# Changing an antibody Fv against a Chlorophyta ferroxidase

Target, a ferroxidase from Chlorophyta (possibly one domain of it): MESVSEKMEAYVEENDVEGGDVEYSQGVLTVRLGPKGTFVVNKQTPNRQIWLSSPVSGPFRFDFASGRWVYHRDGRDLVRQLEEEVGGLVGAPLRLD

Starting Fv, numbered sequentially along each chain: VH: QVQLQQSGAELVKPGASVKLSCKASGYTFTTLSMQWVKQRPGQGLEWIGEIVTRLGSTNYNQKFKGKATLTVDTSSSTAYMQLSSLTSEDSAVYYCANLSQDYGYWGQGTTLTVSS VL: DVVMTQTPLSLPVSLGDQASISCRSSQSSLLPQGLVVYHWYLQKPGQSPKLLIYKLSNRASGVPDRFSGSGSGTDFTLKISRVEAEDLGVYFCSQEDFTTITFGGGTKLEIK

Predicted complex (target, then binder):
Amino acid sequence: MESVSEKMEAYVEENDVEGGDVEYSQGVLTVRLGPKGTFVVNKQTPNRQIWLSSPVSGPFRFDFASGRWVYHRDGRDLVRQLEEEVGGLVGAPLRLD
Amino acid sequence: QVQLQQSGAELVKPGASVKLSCKASGYTFTTLSMQWVKQRPGQGLEWIGEIVTRLGSTNYNQKFKGKATLTVDTSSSTAYMQLSSLTSEDSAVYYCANLSQDYGYWGQGTTLTVSS
Amino acid sequence: DVVMTQTPLSLPVSLGDQASISCRSSQSSLLPQGLVVYHWYLQKPGQSPKLLIYKLSNRASGVPDRFSGSGSGTDFTLKISRVEAEDLGVYFCSQEDFTTITFGGGTKLEIK
Repeated sequence: MESVSEKMEAYVEENDVEGGDVEYSQGVLTVRLGPKGTFVVNKQTPNRQIWLSSPVSGPFRFDFASGRWVYHRDGRDLVRQLEEEVGGLVGAPLRLD
Repeated sequence: QVQLQQSGAELVKPGASVKLSCKASGYTFTTLSMQWVKQRPGQGLEWIGEIVTRLGSTNYNQKFKGKATLTVDTSSSTAYMQLSSLTSEDSAVYYCANLSQDYGYWGQGTTLTVSS
Repeated sequence: DVVMTQTPLSLPVSLGDQASISCRSSQSSLLPQGLVVYHWYLQKPGQSPKLLIYKLSNRASGVPDRFSGSGSGTDFTLKISRVEAEDLGVYFCSQEDFTTITFGGGTKLEIK
């Protein structure tokens, strides 16, 4: 989460995202992309889950499995999904790992 | 090819319990959650709940808590739903399904008739 | 509890007509974006339901482009530009949040 937050902050600054802002506090990462929308990534420590609210694709619950966060219904990867959706909205490649 | 093969039709008496099965093939069973849906004749669809096949953890529609119990047997790639204290309102077609936000694979359905 | 209300309950059409089916969610439109998504399913006679439209407006694999979805807030619509015989059946809308799926009551599309 902290590594993702740092890389996301650098990405938003490097690409001069209008209305861009990244906050990480108490296990909640908020990525504001101005008119393009806001992502919320919330760590659910008691459940060992991460919940994603995406302005592109809606709500996701991710379970921790084998060193990765995977969607509980089909195993899709949290980091890859953020890279694809944020990168798609901004129009520039995003790498979080 | 994903296939979800459900058990055959059931005719049961009120007050009994029944256990319906859903055998998966064509994919790795533990990679997709299993969901269950009820359809009464002439009615809409009701989501009953889901089970994360790798973990066995469940999430139920509040309406079906105490009515339905979801389990899996990963060695046979089979999901189960037990329905207890059956009444005529439980007479329906029951589907197992792999539902995600951009795809859905459905079993053929199992008809349950609860008759006195 | 979320209630999904579909209208109409029955929609008689002639082949080649345009058809429009509406769905409304009882969930408050004041909730932040990204908390829910909406889908459409088609159940043809004698078959299991199949995903038709996901996330409001995206066609599932193999779905013809005569199907389109749109909407805003808690109101959304499925349109069929030219109804074909294979389109007949019952259409269900759905809402998904973090934990739960809720279906609408269904709309039967049938020949006049």

Nothing here is measured: all structures and outcomes are computed predictions.

## Candidate 1

Binding-wise, the variant with heavy S33G and Y103R and light G34R and F98W is predicted to be impaired. In the parent, heavy S33 and Y103 meet target R73 and D74, light G34 hydrogen-bonds to target S53, and light F98 covers the target strands at W51–S53 and P59–R61. The variant cannot be placed reliably, so no single change can be blamed.

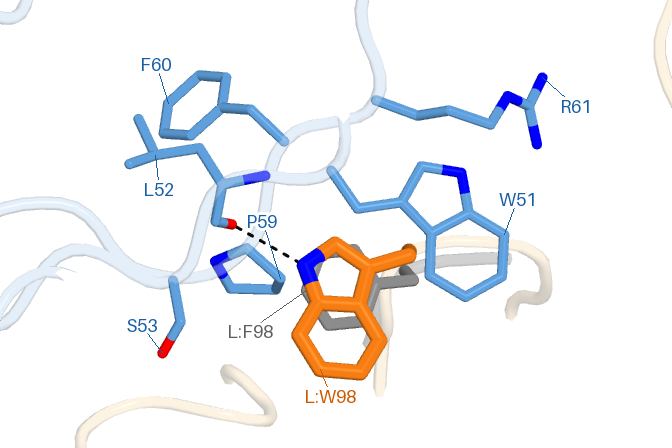
Light F98W beside target W51–S53 and P59–R61, with the old side chain gray, the new one orange and target residues blue. In every panel, a dashed line is a polar contact in that particular model; the text counts only contacts that most of the models share.

## Candidate 2

The changes are heavy L32R and N59D. Predicted outcome: gain of affinity. In CDR-H2, D59 turns a glancing contact with target R61 into a salt bridge, while heavy E50 loses its own bridge to R61. In CDR-H1, R32 only brushes target H72–D74, where leucine rested against D74, but neighboring T31 and S33 gain backbone hydrogen bonds to target G75 and H72. Either change may be responsible, and both enter the parent.

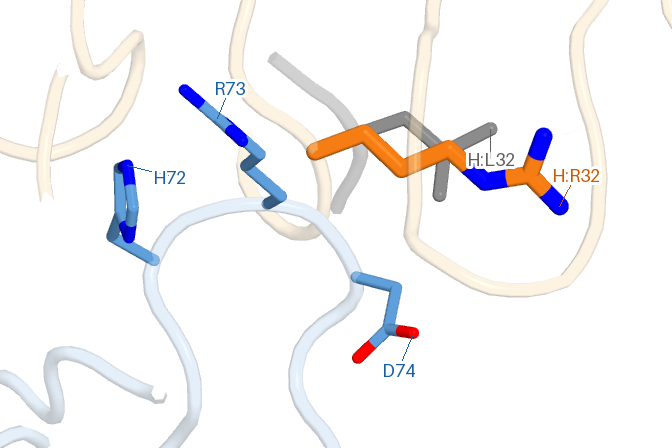
Heavy L32R beside target H72, R73 and D74.

## Candidate 3

Given light F98L, the variant is expected to fall short of the parent in binding. This CDR-L3 leucine still reaches target W51, P59 and F60 but loses L52, and light V37 slips off target P59. The smaller side chain probably covers this largely hydrophobic patch less fully.

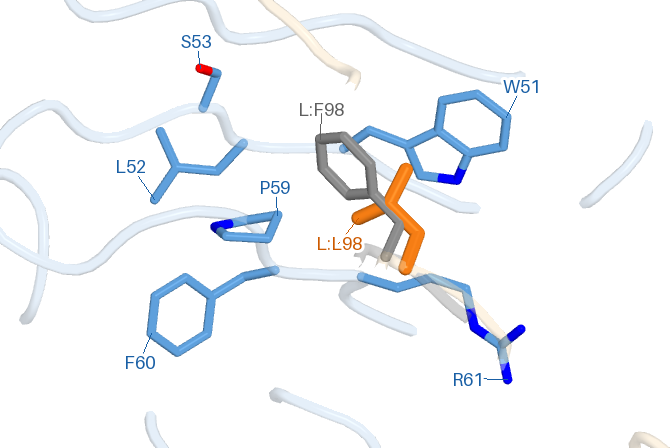
Light F98L beside target W51–S53 and P59–R61.

## Candidate 4

With heavy L99F and Y103L and light D97Y and F98Y, predicted affinity drops sharply. In the parent, heavy L99 and light D97 only graze target R73 and P59, heavy Y103 leans on target D74, and light F98 occupies the hydrophobic patch. Added bulk may crowd the interface, but the model finds no trustworthy arrangement to confirm this.

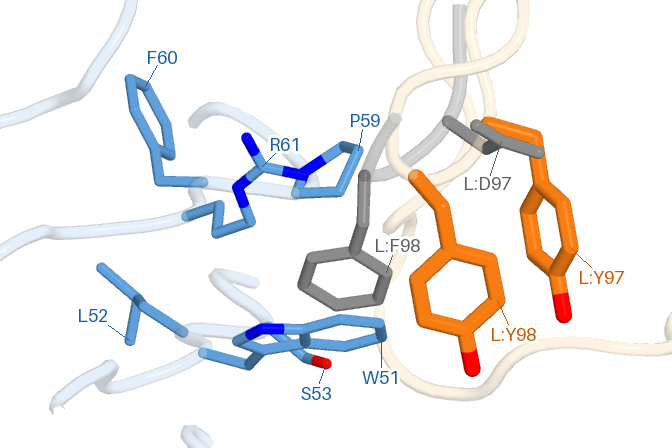
Light F98Y and D97Y, laid onto the parent's pose, near target W51–S53 and P59–R61.

## Candidate 5

All told, the variant with heavy R54L and light F98K is predicted to bind far more weakly. Heavy R54 lies against target A65 in the parent, and the variant's placement is uncertain. A charged lysine seems ill suited to the patch F98 covers, though its effect is not isolated.

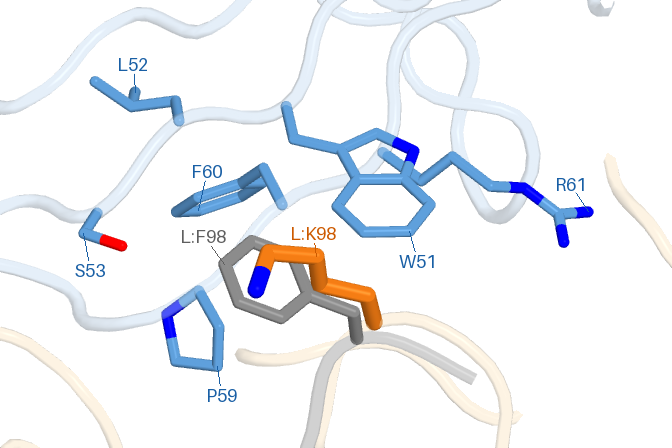
Light F98K beside target W51–S53 and P59–R61.

## Candidate 6

Binding-wise, the variant with heavy V52L and S100R and light G34K and V36I is predicted to be severely impaired. Every change enlarges a residue at the interface: heavy V52 sits against target H72, heavy S100 hydrogen-bonds to target D74, and the light pair skim target S53 and P59. Crowding is plausible, but no dependable complex emerges.

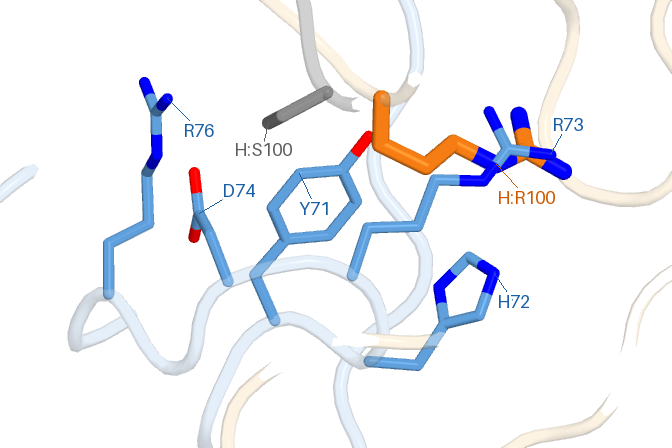
Heavy S100R, laid onto the parent's pose, near target Y71–D74 and R76.

## Candidate 7

The change is light F98W alone. Predicted outcome: loss of affinity. Tryptophan keeps target W51, P59 and F60 and trades packing against L52 for a hydrogen bond to its backbone. Light T99 loses its backbone bond to target R73, as it does with F98L. With both larger and smaller side chains faring worse, the patch appears to select for phenylalanine's shape.

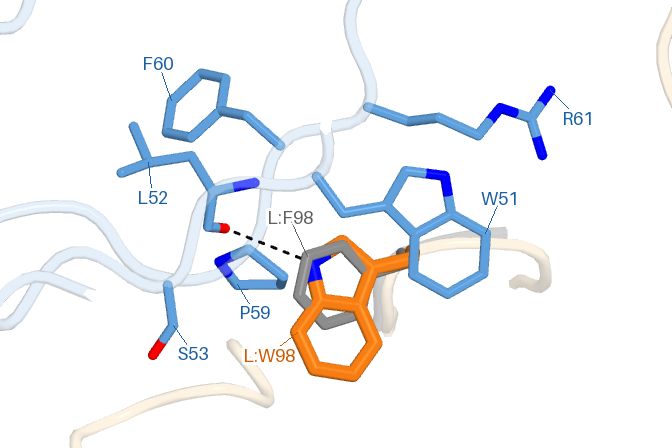
Light F98W beside target W51–S53 and P59–R61.

## Candidate 8

Given heavy D102W, the variant is expected to surpass the parent in binding. The CDR-H3 aspartate forms a salt bridge with target R76 but also sits near the like-charged target D74. Tryptophan removes that repulsion and settles against target F60, Y71 and R76. Aromatic rings pair well with other rings and with arginine, which probably outweighs the lost bridge. W102 carries forward.

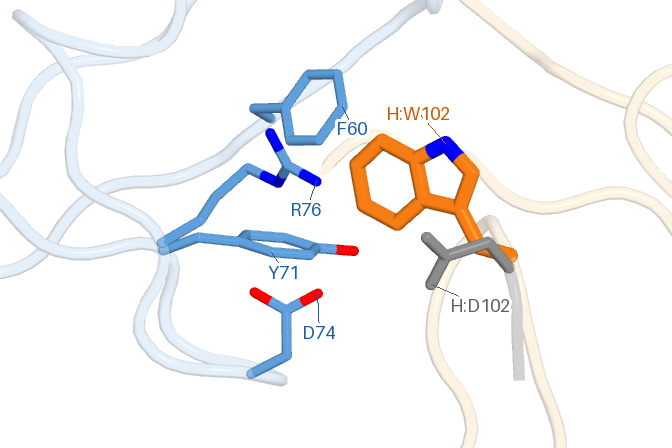
Heavy D102W among target F60, Y71, D74 and R76.

## Candidate 9

With heavy D59N and light F98M, predicted affinity falls steeply. Neutral N59 gives up the salt bridge to target R61. Methionine keeps target W51, P59 and F60 and reaches R61, but loses L52 and S53. Both the missing charge and the missing ring may contribute.

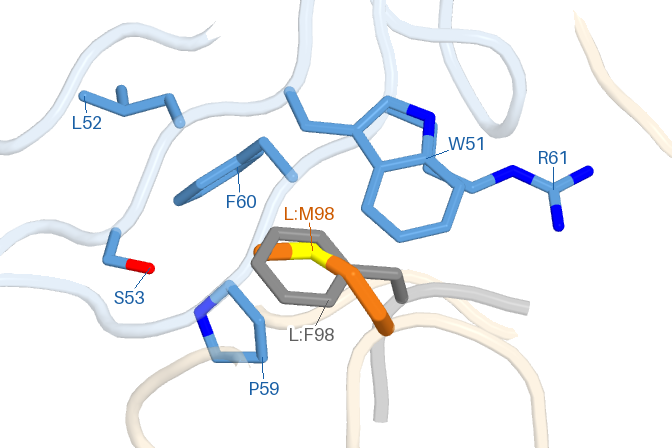
Light F98M beside target W51–S53 and P59–R61.

## Candidate 10

All told, the heavy S100E variant is predicted to bind much more weakly. The CDR-H3 serine nestles against target D74 and hydrogen-bonds to it. The variant has no reliable placement, but a longer, negatively charged side chain would likely both crowd and repel that aspartate.

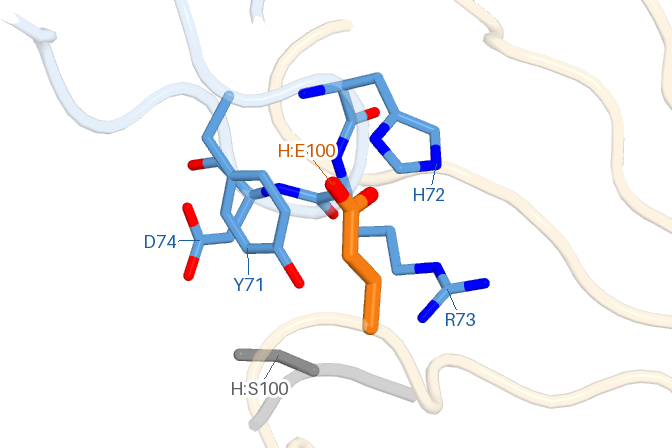
Heavy S100E, laid onto the parent's pose, near target Y71–D74.

## Candidate 11

Binding-wise, the variant with heavy T31R, R32I and L99V and light F98Y is predicted to be badly impaired. Heavy position 31 loses its backbone hydrogen bond to target G75, while heavy 32 and 99 stay in slight contact with the loop around target R73. Light Y98 keeps most of the patch but loses target S53, as does the backbone bond from light G34. These losses cannot be ranked.

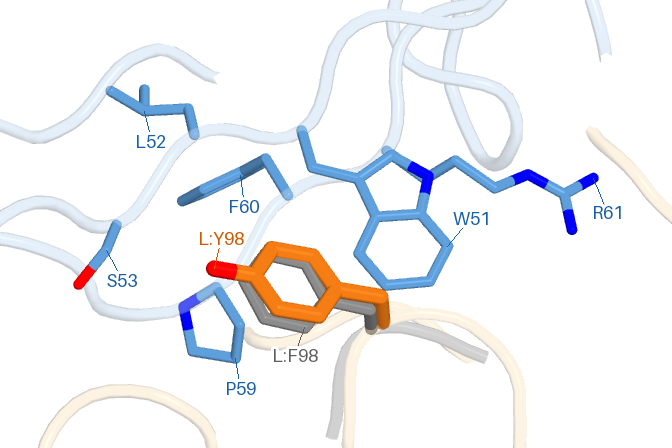
Light F98Y beside target W51–S53 and P59–R61.

## Candidate 12

The change is light E96L. Predicted outcome: gain of affinity. In CDR-L3, the glutamate's salt bridge to target R73 and hydrogen bond to target Y71 disappear, leaving leucine resting against R73. Heavy S33 and Q101 gain hydrogen bonds to the backbones of target H72 and S57. Burying a carboxylate may cost more here than its polar contacts repay, especially as heavy E50 already pairs with R73. L96 joins the parent.

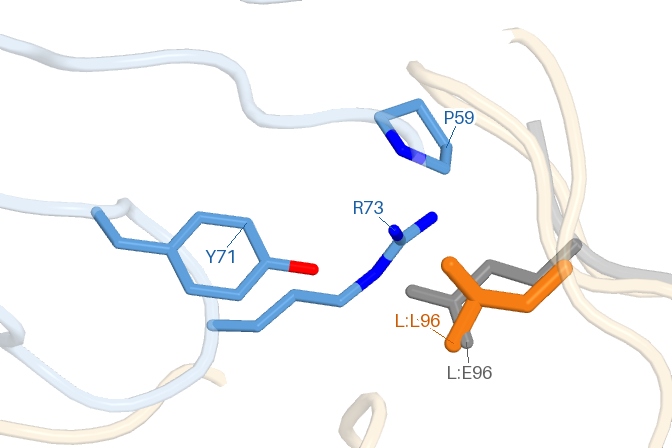
Light E96L near target P59, Y71 and R73.

## Candidate 13

Given heavy D59N and S100A and light V37T and L96D, the variant is expected to fall far short of the parent in binding. The heavy changes remove the groups that bond to target R61 and D74, and D96 puts an acid back beside target R73. Light V37 only skirts target S57–P59 in the parent. Without a credible modelled complex, the cause stays open.

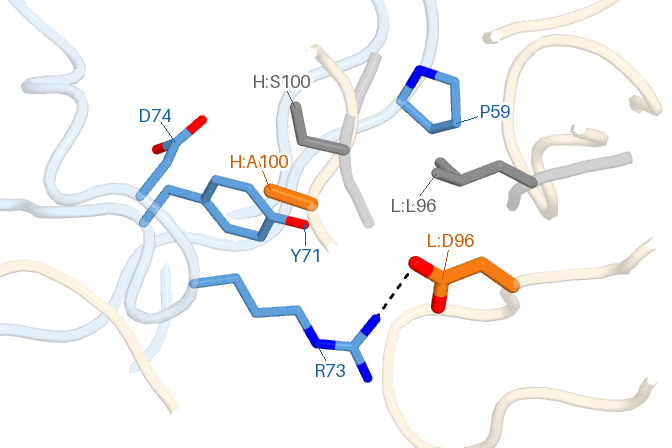
Heavy S100A and light L96D near target P59, Y71, R73 and D74.

## Candidate 14

With heavy L99Y, predicted affinity decreases greatly. The leucine makes only faint contact with target R73, and the variant cannot be positioned with confidence, so contacts do not explain the loss. Tyrosine may be too bulky for the base of CDR-H3.

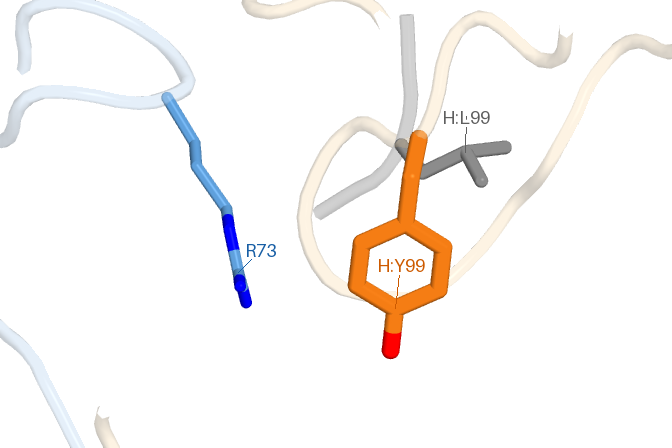
Heavy L99Y near target R73.

## Candidate 15

All told, the variant with heavy Y103I and light P32A, L35Y and V37T is predicted to bind more strongly. In CDR-L1, Y35 lies against target S53, which leucine only brushed, although light Q33 and G34 lose their backbone bonds to it. Light T37 still skirts target S57–P59, and light position 32 has no steady contact before or after. Heavy I103 eases off target D74, and heavy R54 gains a hydrogen bond to the backbone of target F64. Tyrosine's broader surface may help, but no change is isolated, and all four carry forward.

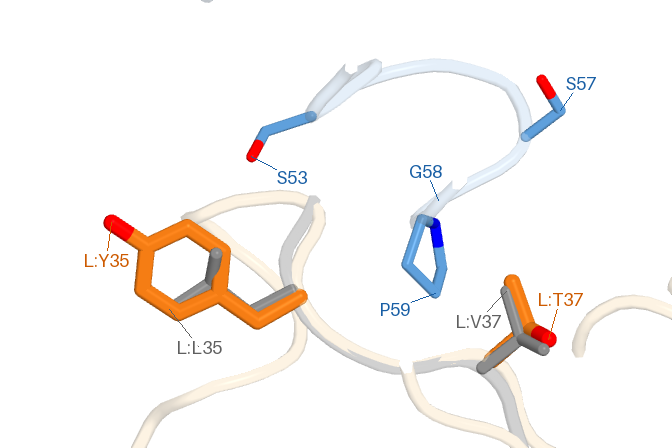
Light V37T and L35Y near target S53 and S57–P59.

## Candidate 16

Binding-wise, the light I101E variant is predicted to be impaired. Like isoleucine, the CDR-L3 glutamate only grazes target R73 and forms no salt bridge. Heavy E50 switches its bridge from target R73 to R61, light D97 loses a backbone bond to R73, and light T99 leaves target W51. Despite new contacts from heavy L99 and S100 to R73, the extra charge seems to unsettle the network.

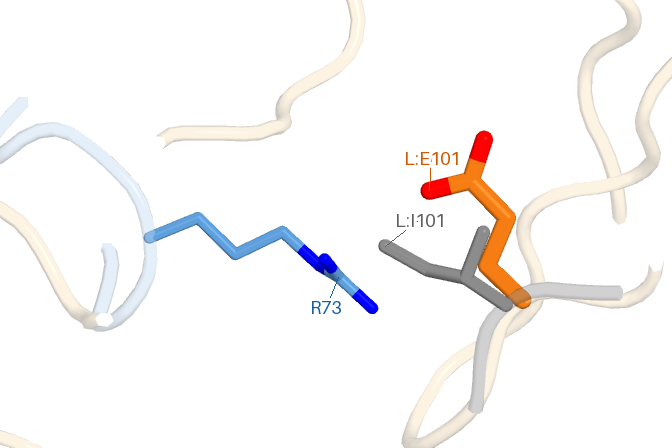
Light I101E near target R73.

## Candidate 17

The changes are heavy V52T and W102D and light Y35N and L96R. Predicted outcome: a large loss of affinity. Heavy T52 keeps its contact with target H72, and light N35 replaces packing against target S53 with a hydrogen bond. Heavy D102 regains the salt bridge to target R76 but abandons S57 and F60, while light R96 brings positive charge close to target R73. These last two are the likeliest causes, given candidates 8 and 12.

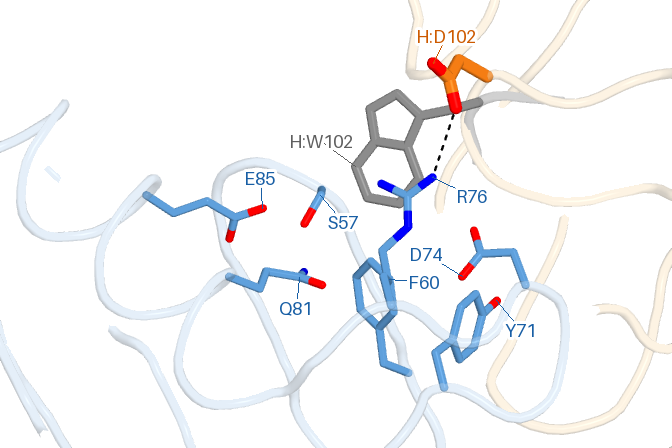
Heavy W102D near target S57, F60, Y71, D74 and R76.

## Final design

Candidate 15 is the best overall, predicted to bind far better than the start, with a confidently modelled interface. It carries heavy L32R, N59D, D102W and Y103I and light P32A, L35Y, V37T and E96L.

Final sequence: VH: QVQLQQSGAELVKPGASVKLSCKASGYTFTTRSMQWVKQRPGQGLEWIGEIVTRLGSTDYNQKFKGKATLTVDTSSSTAYMQLSSLTSEDSAVYYCANLSQWIGYWGQGTTLTVSS VL: DVVMTQTPLSLPVSLGDQASISCRSSQSSLLAQGYVTYHWYLQKPGQSPKLLIYKLSNRASGVPDRFSGSGSGTDFTLKISRVEAEDLGVYFCSQLDFTTITFGGGTKLEIK

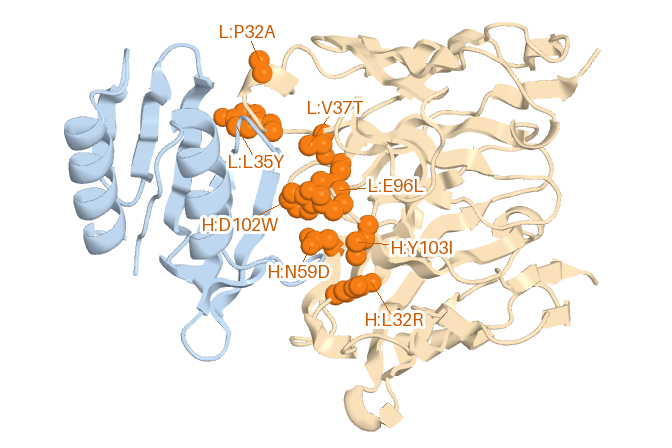
The whole final complex, with the target pale blue, the binder pale orange and side chains that differ from the start as orange spheres.

## What the target wants

The predictions favor nonpolar surface at three positions: phenylalanine at light 98 over target W51–S53, P59 and F60; tryptophan at heavy 102 against target S57, F60 and R76; and leucine at light 96 against target P59 and R73. Tyrosine at light 35 may add to this, though it arrives with other changes.

Polar contacts complete the modelled interface. Acids at heavy 50 and 59 pair with target R73 and R61, the small hydroxyl of heavy S100 bonds to target D74, and heavy Q101 bonds to target Y71 and the backbone of S57 and P59. The CDR-H1 backbone holds the target's H72–G75 loop.

The predictions argue against replacing light F98, adding bulk at heavy 99, or placing acids at heavy 100 and 102 near target D74. They also disfavor charge at light 96 and an acid at light 101. A nearby target arginine does not always call for an acid: twice here, exchanging a salt bridge for nonpolar contact improves predicted binding.